The target is a phage tail assembly chaperone from Pelagibacterium sp., possibly a single domain of it.

Target sequence: MTWTPDPSIIITAEQKAGAQQEHAWATLRAERDRLFEETRWLVERHTEELLLGRATTLSASEYADLLAYRQDLRDLPENTIDAAEVVWPEKPEV

Starting nanobody, numbered sequentially along the chain: QVQLVETGGGLVQPGGSLRLSCTASGFTFRYSAMTWYRQAPGKQRELVAVIYSGGGGANYTDSVRGRFTISRDNTKNMVYLQMNSLKPEDTAVYYCNVSLRDSWGQGTQVTVSS

Backbone model:
């Protein structure tokens, strides 16, 4: 199989910088979604325990900290200035 | 009602330092991310720094990274901005805010002039 590069894929410095920014934002959102999903079961368990009238595994303050962390993740794209230089919210120990 | 009161601004020479304070009320401060914005004359308000509800991390705009530090005191419902190595380009009115609310205080003027 013989292949030569399409001239239209030659990338200028400006186009490369733009593509790197788009990639950084996509990477940030993907990691945010992963972290958000990683903690969903804790919210589901707490909600089920309350609805069933059972003692909750997380204390009220631990659960509030978890929800605040999840809210910081939800808001992260709006609170991030440079996706390549993001510092992440700390996950609480639950 | 969300209330935000900014203090600590002033006139300072290039290279100087200022510490801004923001007193916040009307919301559950501990569980809210807090931000600092600034608005220079003739420009749109820009995000300067954000500190997460957990207090363990912060993000900064490129022009202030390494010079400004955002911090919070959850027992006093206060957020701070320590500004070091100030430049004339930092001249602006500085506002704190809570990321979930569109409420603004009067801001505090910072003027850096040689």
């Amino acid at each position: 199989m013989t292949w030569t590069p399409d001239p239209s894929i030659i990338i200028t410095a400006e186009q490369k910088a733009g593509a790197q920014q788009e990639h950084a934002w996509a990477t940030l959102r993907a990691e945010r979604d992963r972290l958000f999903e990683e903690t969903r079961w804790l919210v589901e368990r707490h909600t089920e325990e309350l609805l069933l009238g059972r003692a909750t595994t997380l204390s009220a303050s631990e659960y509030a900290d978890l929800l605040a962390y999840r809210q910081d993740l939800r808001d992260l794209p709006e609170n991030t200035i440079d996706a390549a230089e993001v510092v992440w919210p700390e996950k609480p120990e639950v | 009602q969300v209330q935000l009161v900014e203090t600590g601004g002033g006139l300072v020479q290039p290279g100087g330092s200022l510490r801004l304070s923001c007193t916040a009320s009307g919301f559950t401060f501990r569980y809210s991310a807090m931000t600092w914005y600034r608005q220079a004359p003739g420009k749109q308000r820009e995000l300067v720094a954000v500190i997460y509800s957990g207090g363990g991390g912060a993000n900064y705009t490129d022009s202030v990274r390494g010079r400004f530090t955002i911090s919070r005191d959850n027992t006093k419902n206060m957020v701070y901005l320590q500004m070091n190595s100030l430049k004339p380009e930092d001249t602006a009115v500085y506002y704190c805010n809570v990321s979930l609310r569109d409420s603004w205080g009067q801001g505090t003027q910072v003027t850096v002039s040689s």

All the structures and binding outcomes here come from computation, and none has been measured.

Once Asn59Trp is introduced, the predicted interaction between nanobody and target weakens. In the binder's CDR2, Asn59 hydrogen-bonds to the backbone of the target's Val87. The tryptophan variant settles into a different pose, with its ring against the target's Met1 and His23. Perhaps the original arrangement has no room for so large a side chain. The starting sequence remains the working design.

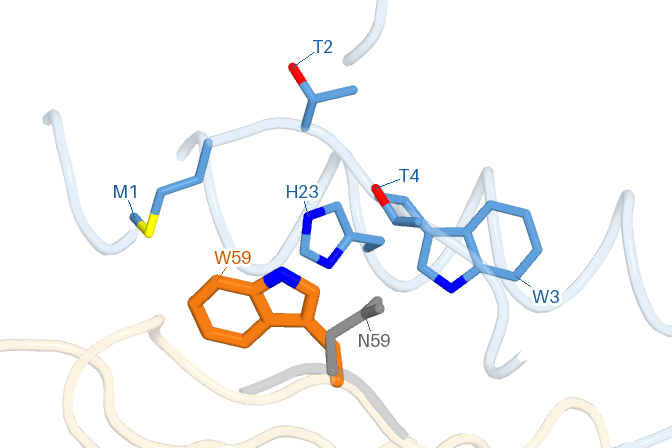
Asn59Trp near the target's Met1 and His23, with the old binder laid onto the new pose, the old side chain in gray, the new one in orange and target residues in blue. The close-ups each come from a single predicted structure, whose polar contacts are dashed; the description keeps to bonds found in a majority of the models.

Consider Tyr52Met + Ser99Gln. Relative to the working design, predicted affinity is much lower, and no reliable pose emerges. Tyr52, in CDR2, nestles against the target's Asp72, Leu76, Val87, Trp88 and Pro89 and hydrogen-bonds to the Val87 backbone, while Ser99, in CDR3, only grazes Asp75 and Asn79. Losing the aromatic ring is the natural suspect, but the two mutations are not tested separately.

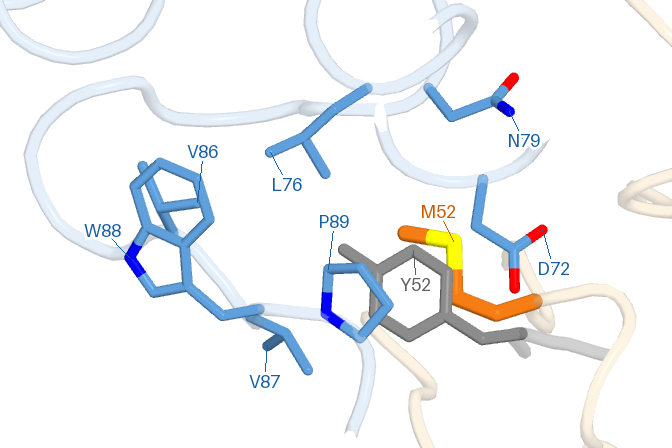
Tyr52Met with the target's Asp72, Leu76, Val87, Trp88 and Pro89.

The binder bearing Asn59Phe is predicted to engage the target far less tightly than the working design does. Phenylalanine cannot make asparagine's hydrogen bond to Val87, and the complex has no dependable pose. Together with the tryptophan result, this suggests that position 59 suits a small polar side chain better than a ring.

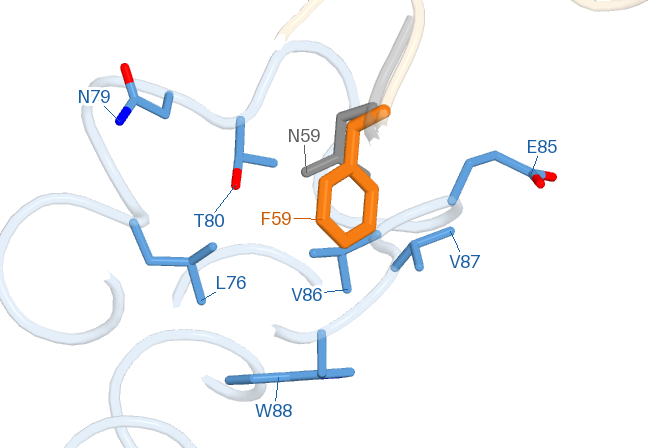
Asn59Phe laid onto the earlier design's pose, near the target's Glu85, Val86, Val87 and Trp88.

Ser53Tyr is predicted to impair binding. This CDR2 serine hydrogen-bonds to the target's Asp72 through both its backbone and its hydroxyl. Tyrosine keeps the backbone bond and leans on Ala68, but its own hydroxyl sits much farther out, and the side-chain bond is lost. The added packing apparently does not cover the cost.

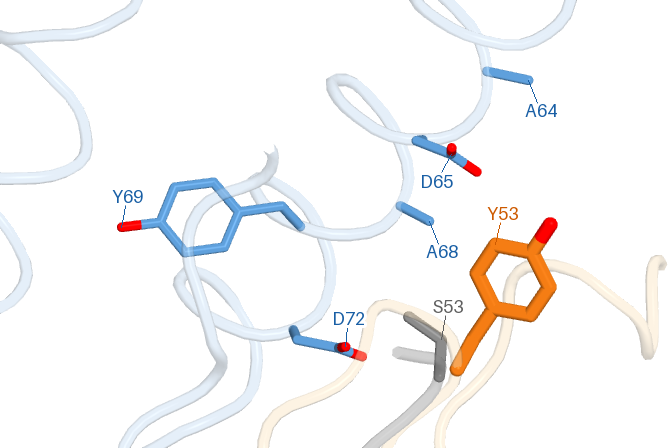
Ser53Tyr with the target's Ala68, Tyr69 and Asp72.

Against the target, the Tyr52Lys + Leu100Met form performs far worse in the predictions than the working design. No credible pose remains. Lysine puts a flexible, charged chain where the tyrosine ring meets a largely nonpolar patch, while methionine is a milder replacement for CDR3's Leu100, which rests on the target's Asp75. Suspicion again falls on position 52, though the pairing leaves this unproven.

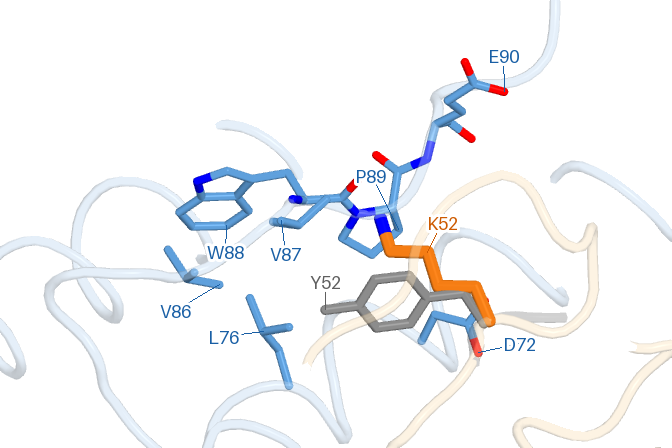
Tyr52Lys laid onto the earlier design's pose, near the target's Asp72, Leu76, Val87, Trp88 and Pro89.

Carrying Arg30His, the nanobody is expected to bind about as well as the working design. Arg30, in CDR1, forms a salt bridge with the target's Asp65, which histidine only brushes. Elsewhere, the binder's Gly56 gains a backbone-to-backbone hydrogen bond with Glu90. Either the bridge is worth little or the new bond offsets its loss. Arg30 stays.

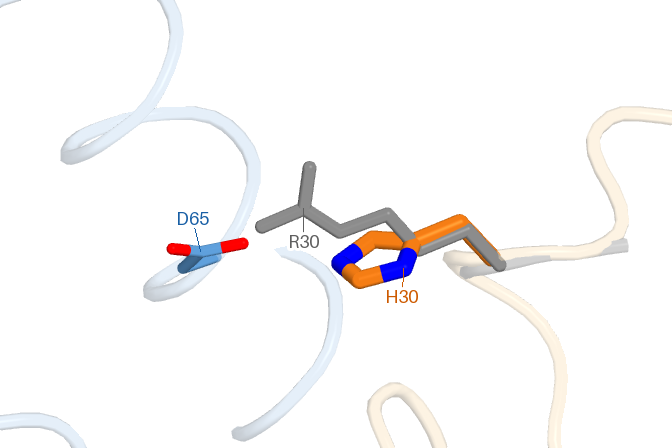
Arg30His beside the target's Asp65.

Once Tyr31Lys is introduced, the modelled interaction weakens sharply and the pose becomes uncertain. CDR1's Tyr31 lies across the target's Ala64 and Ala68. Alanines on a helix offer a low, nonpolar surface, which probably suits a flat ring much better than a charged chain.

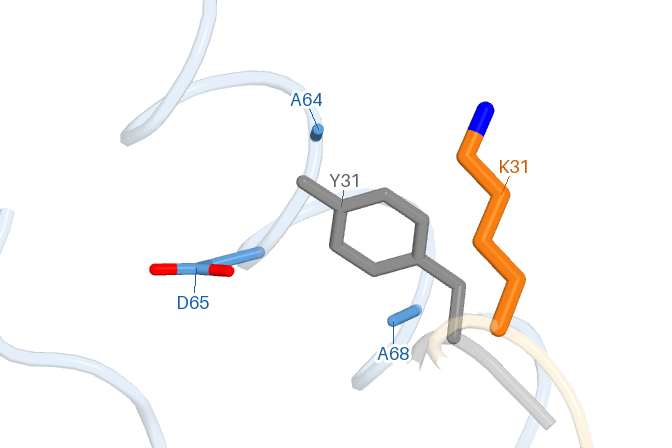
Tyr31Lys with the target's Ala64, Asp65 and Ala68.

Consider Ser53Asp. Predicted affinity falls far below that of the working design, with no trustworthy pose. The serine hydroxyl can donate a hydrogen bond to the target's Asp72. Aspartate cannot, and it probably repels that residue by bringing a second negative charge alongside it.

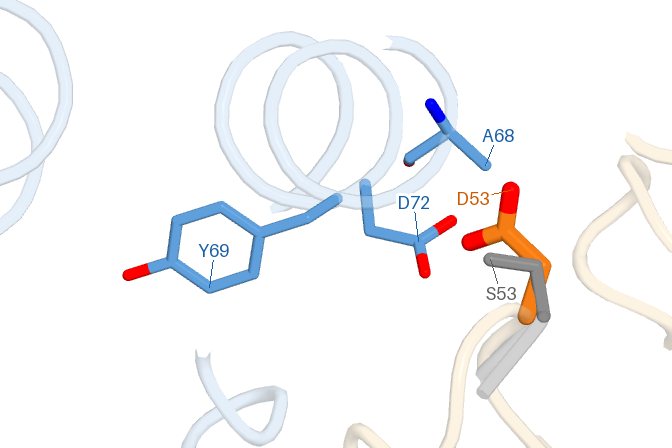
Ser53Asp laid onto the earlier design's pose, near the target's Ala68, Tyr69 and Asp72.

The binder bearing Tyr52Trp is predicted to engage the target more tightly than the working design does. Like tyrosine, tryptophan packs against the target's Asp72, Leu76 and Pro89 and hydrogen-bonds to the Val87 backbone. Its packing shifts away from Val87 and Trp88 and onto Asn79. The broader ring plausibly fills the space between helix and loop better while still supplying a hydrogen-bond donor. This variant becomes the working design.

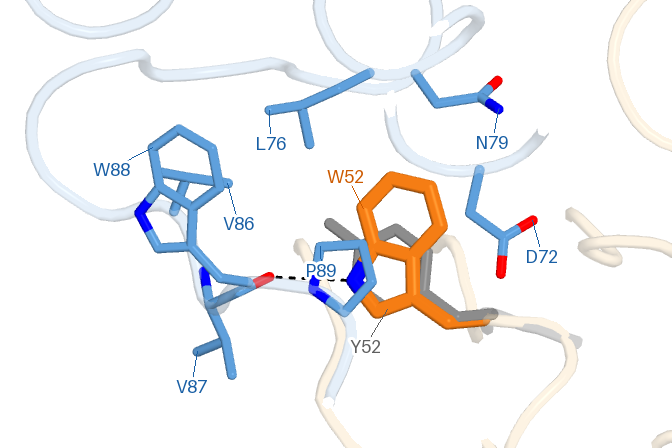
Tyr52Trp with the target's Asp72, Leu76, Asn79, Val87 and Pro89.

Leu100Gly probably makes little difference to predicted binding. Leucine's packing on the target's Asp75 and Glu78 gives way to a hydrogen bond from the glycine backbone to Glu78. The binder's Ser99 moves against Asp75, while its Leu47 and Asn59 lose touch with the target's Asn79 and Val86, respectively. The leucine side chain looks dispensable, but the mutation is not kept.

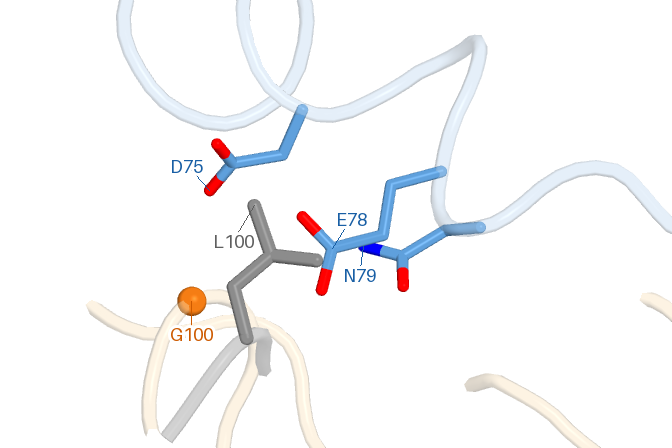
Leu100Gly with the target's Asp75, Glu78 and Asn79.

Against the target, the Ser32Val + Leu100Arg form is predicted to perform better than the working design. In CDR1, Ser32 has no steady contact, and valine only skims the target's Gln71 and Asp72. Arg100 keeps leucine's packing on Glu78 and adds salt bridges to Asp75 and Glu78, along with a hydrogen bond to the Arg74 backbone. The binder's Asn59 loses its packing on Val86. A positive charge suits this acidic stretch, but the gain cannot be assigned to either mutation alone. Both join the working design.

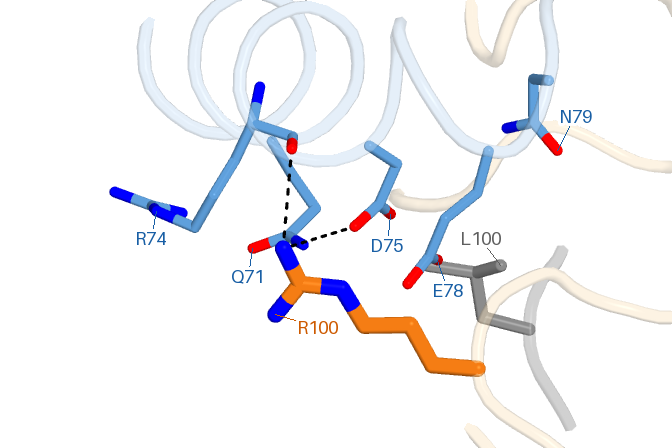
Leu100Arg with the target's Arg74, Asp75 and Glu78.

Carrying Gly57Arg, the nanobody is predicted to be a stronger binder than the working design. The CDR2 glycine hardly reaches the target's Val87, whereas arginine lies along Val87 and Glu90 and hydrogen-bonds to the Trp88 backbone. The long side chain seems to take hold of an underused part of the target's loop.

Other contacts adjust as well. The binder's Asn59 switches its hydrogen bond from the Val87 backbone to that of Glu85, Tyr31 reaches Leu67, and the Arg100 backbone bonds to Glu78. The binder's Asp62 also no longer sits close to the like-charged Asp82. Gly57Arg is carried forward.

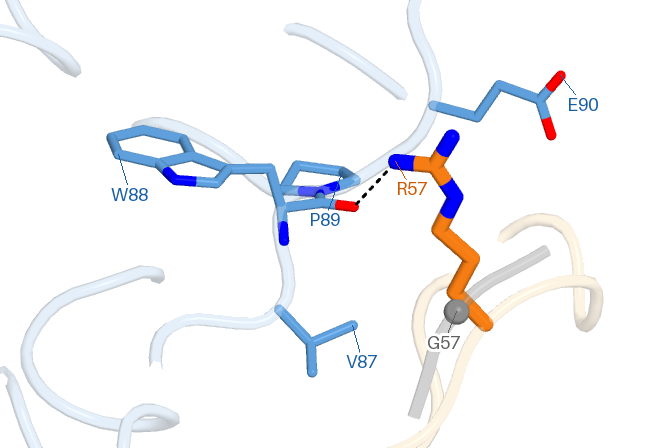
Gly57Arg with the target's Val87, Trp88, Pro89 and Glu90.

Once Arg30Glu is introduced, the computed interaction weakens. The salt bridge to the target's Asp65 disappears, and glutamate finds no stable partner. The contact of Tyr31 with Leu67 and the Arg100 backbone bond to Glu78 also go. Since histidine was tolerated here, the problem may be a negative charge near Asp65 more than the missing bridge.

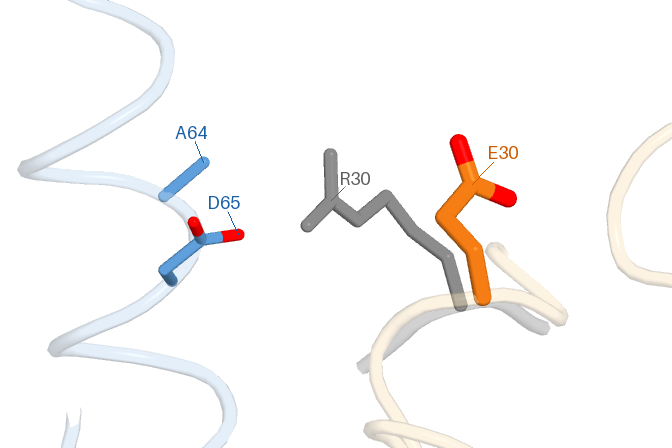
Arg30Glu with the target's Ala64 and Asp65.

Consider Arg100Ala. Relative to the working design, predicted affinity is about the same. Alanine gives up the salt bridge and packing with the target's Asp75 and the hydrogen bonds to Arg74 and Glu78, keeping only a faint touch on Glu78 and Asn79. It also removes a positive charge from near the target's Arg32, which may partly compensate. As with glycine earlier, a large side chain seems unnecessary here, so Arg100's contacts alone may not explain the gain from Ser32Val + Leu100Arg. The arginine stays.

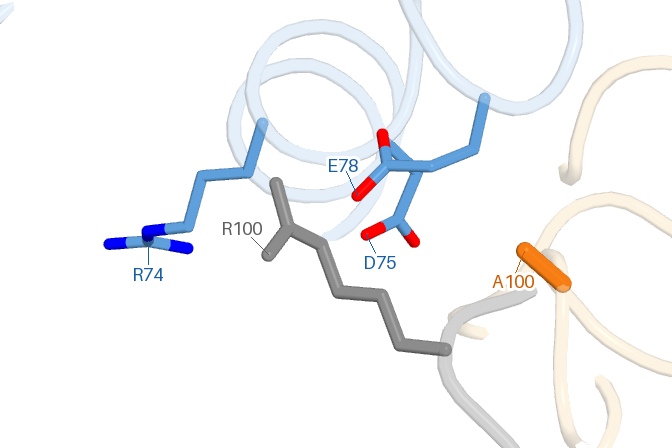
Arg100Ala with the target's Arg74, Asp75 and Glu78.

The binder bearing Ser53Arg is expected to engage the target far less tightly than the working design does. Arginine trades serine's hydrogen bonds to the target's Asp72 for a salt bridge, packs on Ala68 and Asp72, and bonds to the Asp65 backbone. The binder's Arg57 also gains a bond to the Pro89 backbone.

However, Arg30 loses its bridge to Asp65, Tyr31 leaves Leu67, Arg100 lets go of Arg74, and the binder's Asp62 comes close to Asp82 again. Even with a complementary charge, a bulky residue at position 53 appears to unsettle the wider interface.

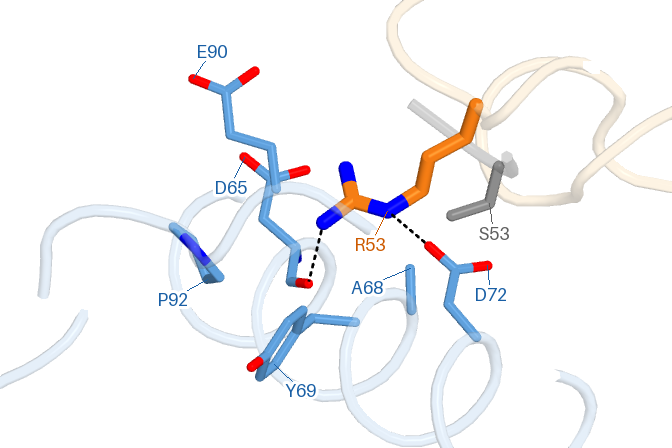
Ser53Arg with the target's Asp65, Ala68, Tyr69 and Asp72.

Ala33Gly probably impairs binding, according to the prediction. This CDR1 alanine makes only light contact with the target's Asp72 and Asn79. Glycine gains a backbone hydrogen bond to Asp72, and the binder's Ser99 gains a bond to Asp75. But Tyr31 loses Leu67, and Arg100 loses its hydrogen bonds to Arg74 and Glu78. The alanine may help by steadying a loop that glycine leaves more flexible.

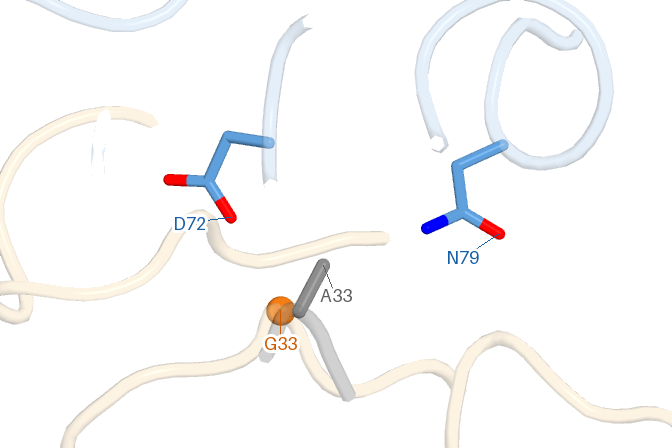
Ala33Gly with the target's Asp72 and Asn79.

Against the target, the Ala58Glu form is predicted to perform on a par with the working design. Old and new side chains alike only graze the target's Val87, so this CDR2 position probably lies too far to the edge for the charge to matter. The mutation is not kept.

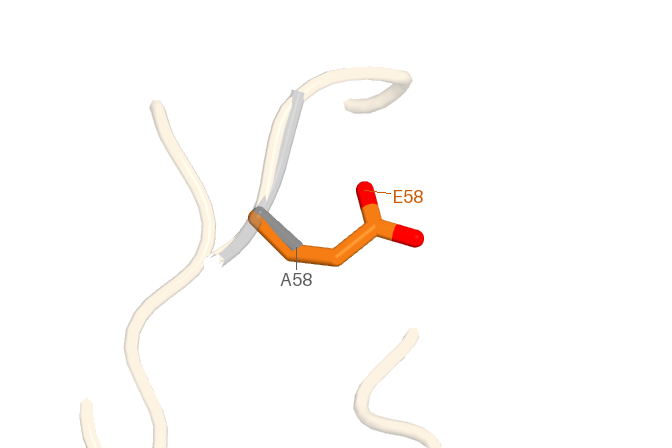
Ala58Glu, with no target residue close enough to be drawn.

The best design overall carries Ser32Val + Tyr52Trp + Gly57Arg + Leu100Arg. Its predicted binding is far better than that of the starting nanobody, and its interface is modelled with confidence.

Final sequence: QVQLVETGGGLVQPGGSLRLSCTASGFTFRYVAMTWYRQAPGKQRELVAVIWSGGGRANYTDSVRGRFTISRDNTKNMVYLQMNSLKPEDTAVYYCNVSRRDSWGQGTQVTVSS

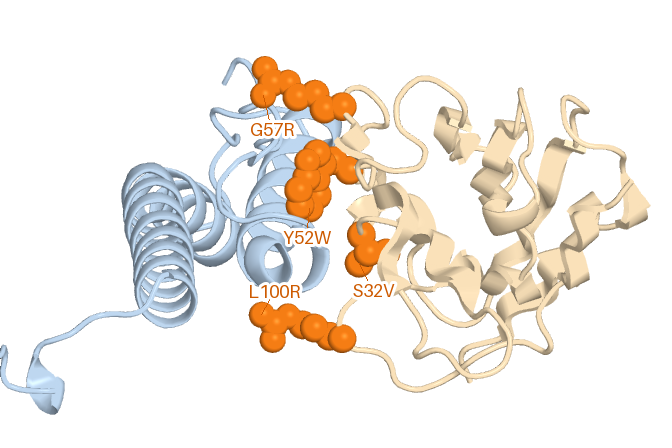
The whole final complex, with the target in pale blue, the binder in pale orange and the side chains that differ from the start as orange spheres.

For this target, the predictions favor a binder anchored by CDR2. Position 52 does best with a large aromatic that can donate a hydrogen bond, with tryptophan packing against the target's Leu76, Asn79 and Pro89. Position 53 favors a small serine bonded to Asp72, position 57 an arginine along the Val87 to Glu90 loop, and position 59 a compact, polar asparagine that reaches the loop's backbone.

In CDR1, the predictions favor an aromatic Tyr31 over the target's Ala64, Leu67 and Ala68, and alanine over glycine at position 33. Val32 and Arg100 help as a pair, though position 100 also tolerates very small residues. Position 30 accepts arginine or histidine, and position 58 alanine or glutamate. The framework's Leu47 and Thr61 pack on the target's Ile81, and its Arg65 pairs with Glu85, but none of these is varied.

The changes to avoid, on these predictions, are acidic residues at binder positions 30 and 53, bulk at 53, rings at 59, lysine at 31, and probably a flexible chain in place of the ring at 52. The target's surface is rich in acidic residues, but added positive charge appears to help only where the side chain also fits.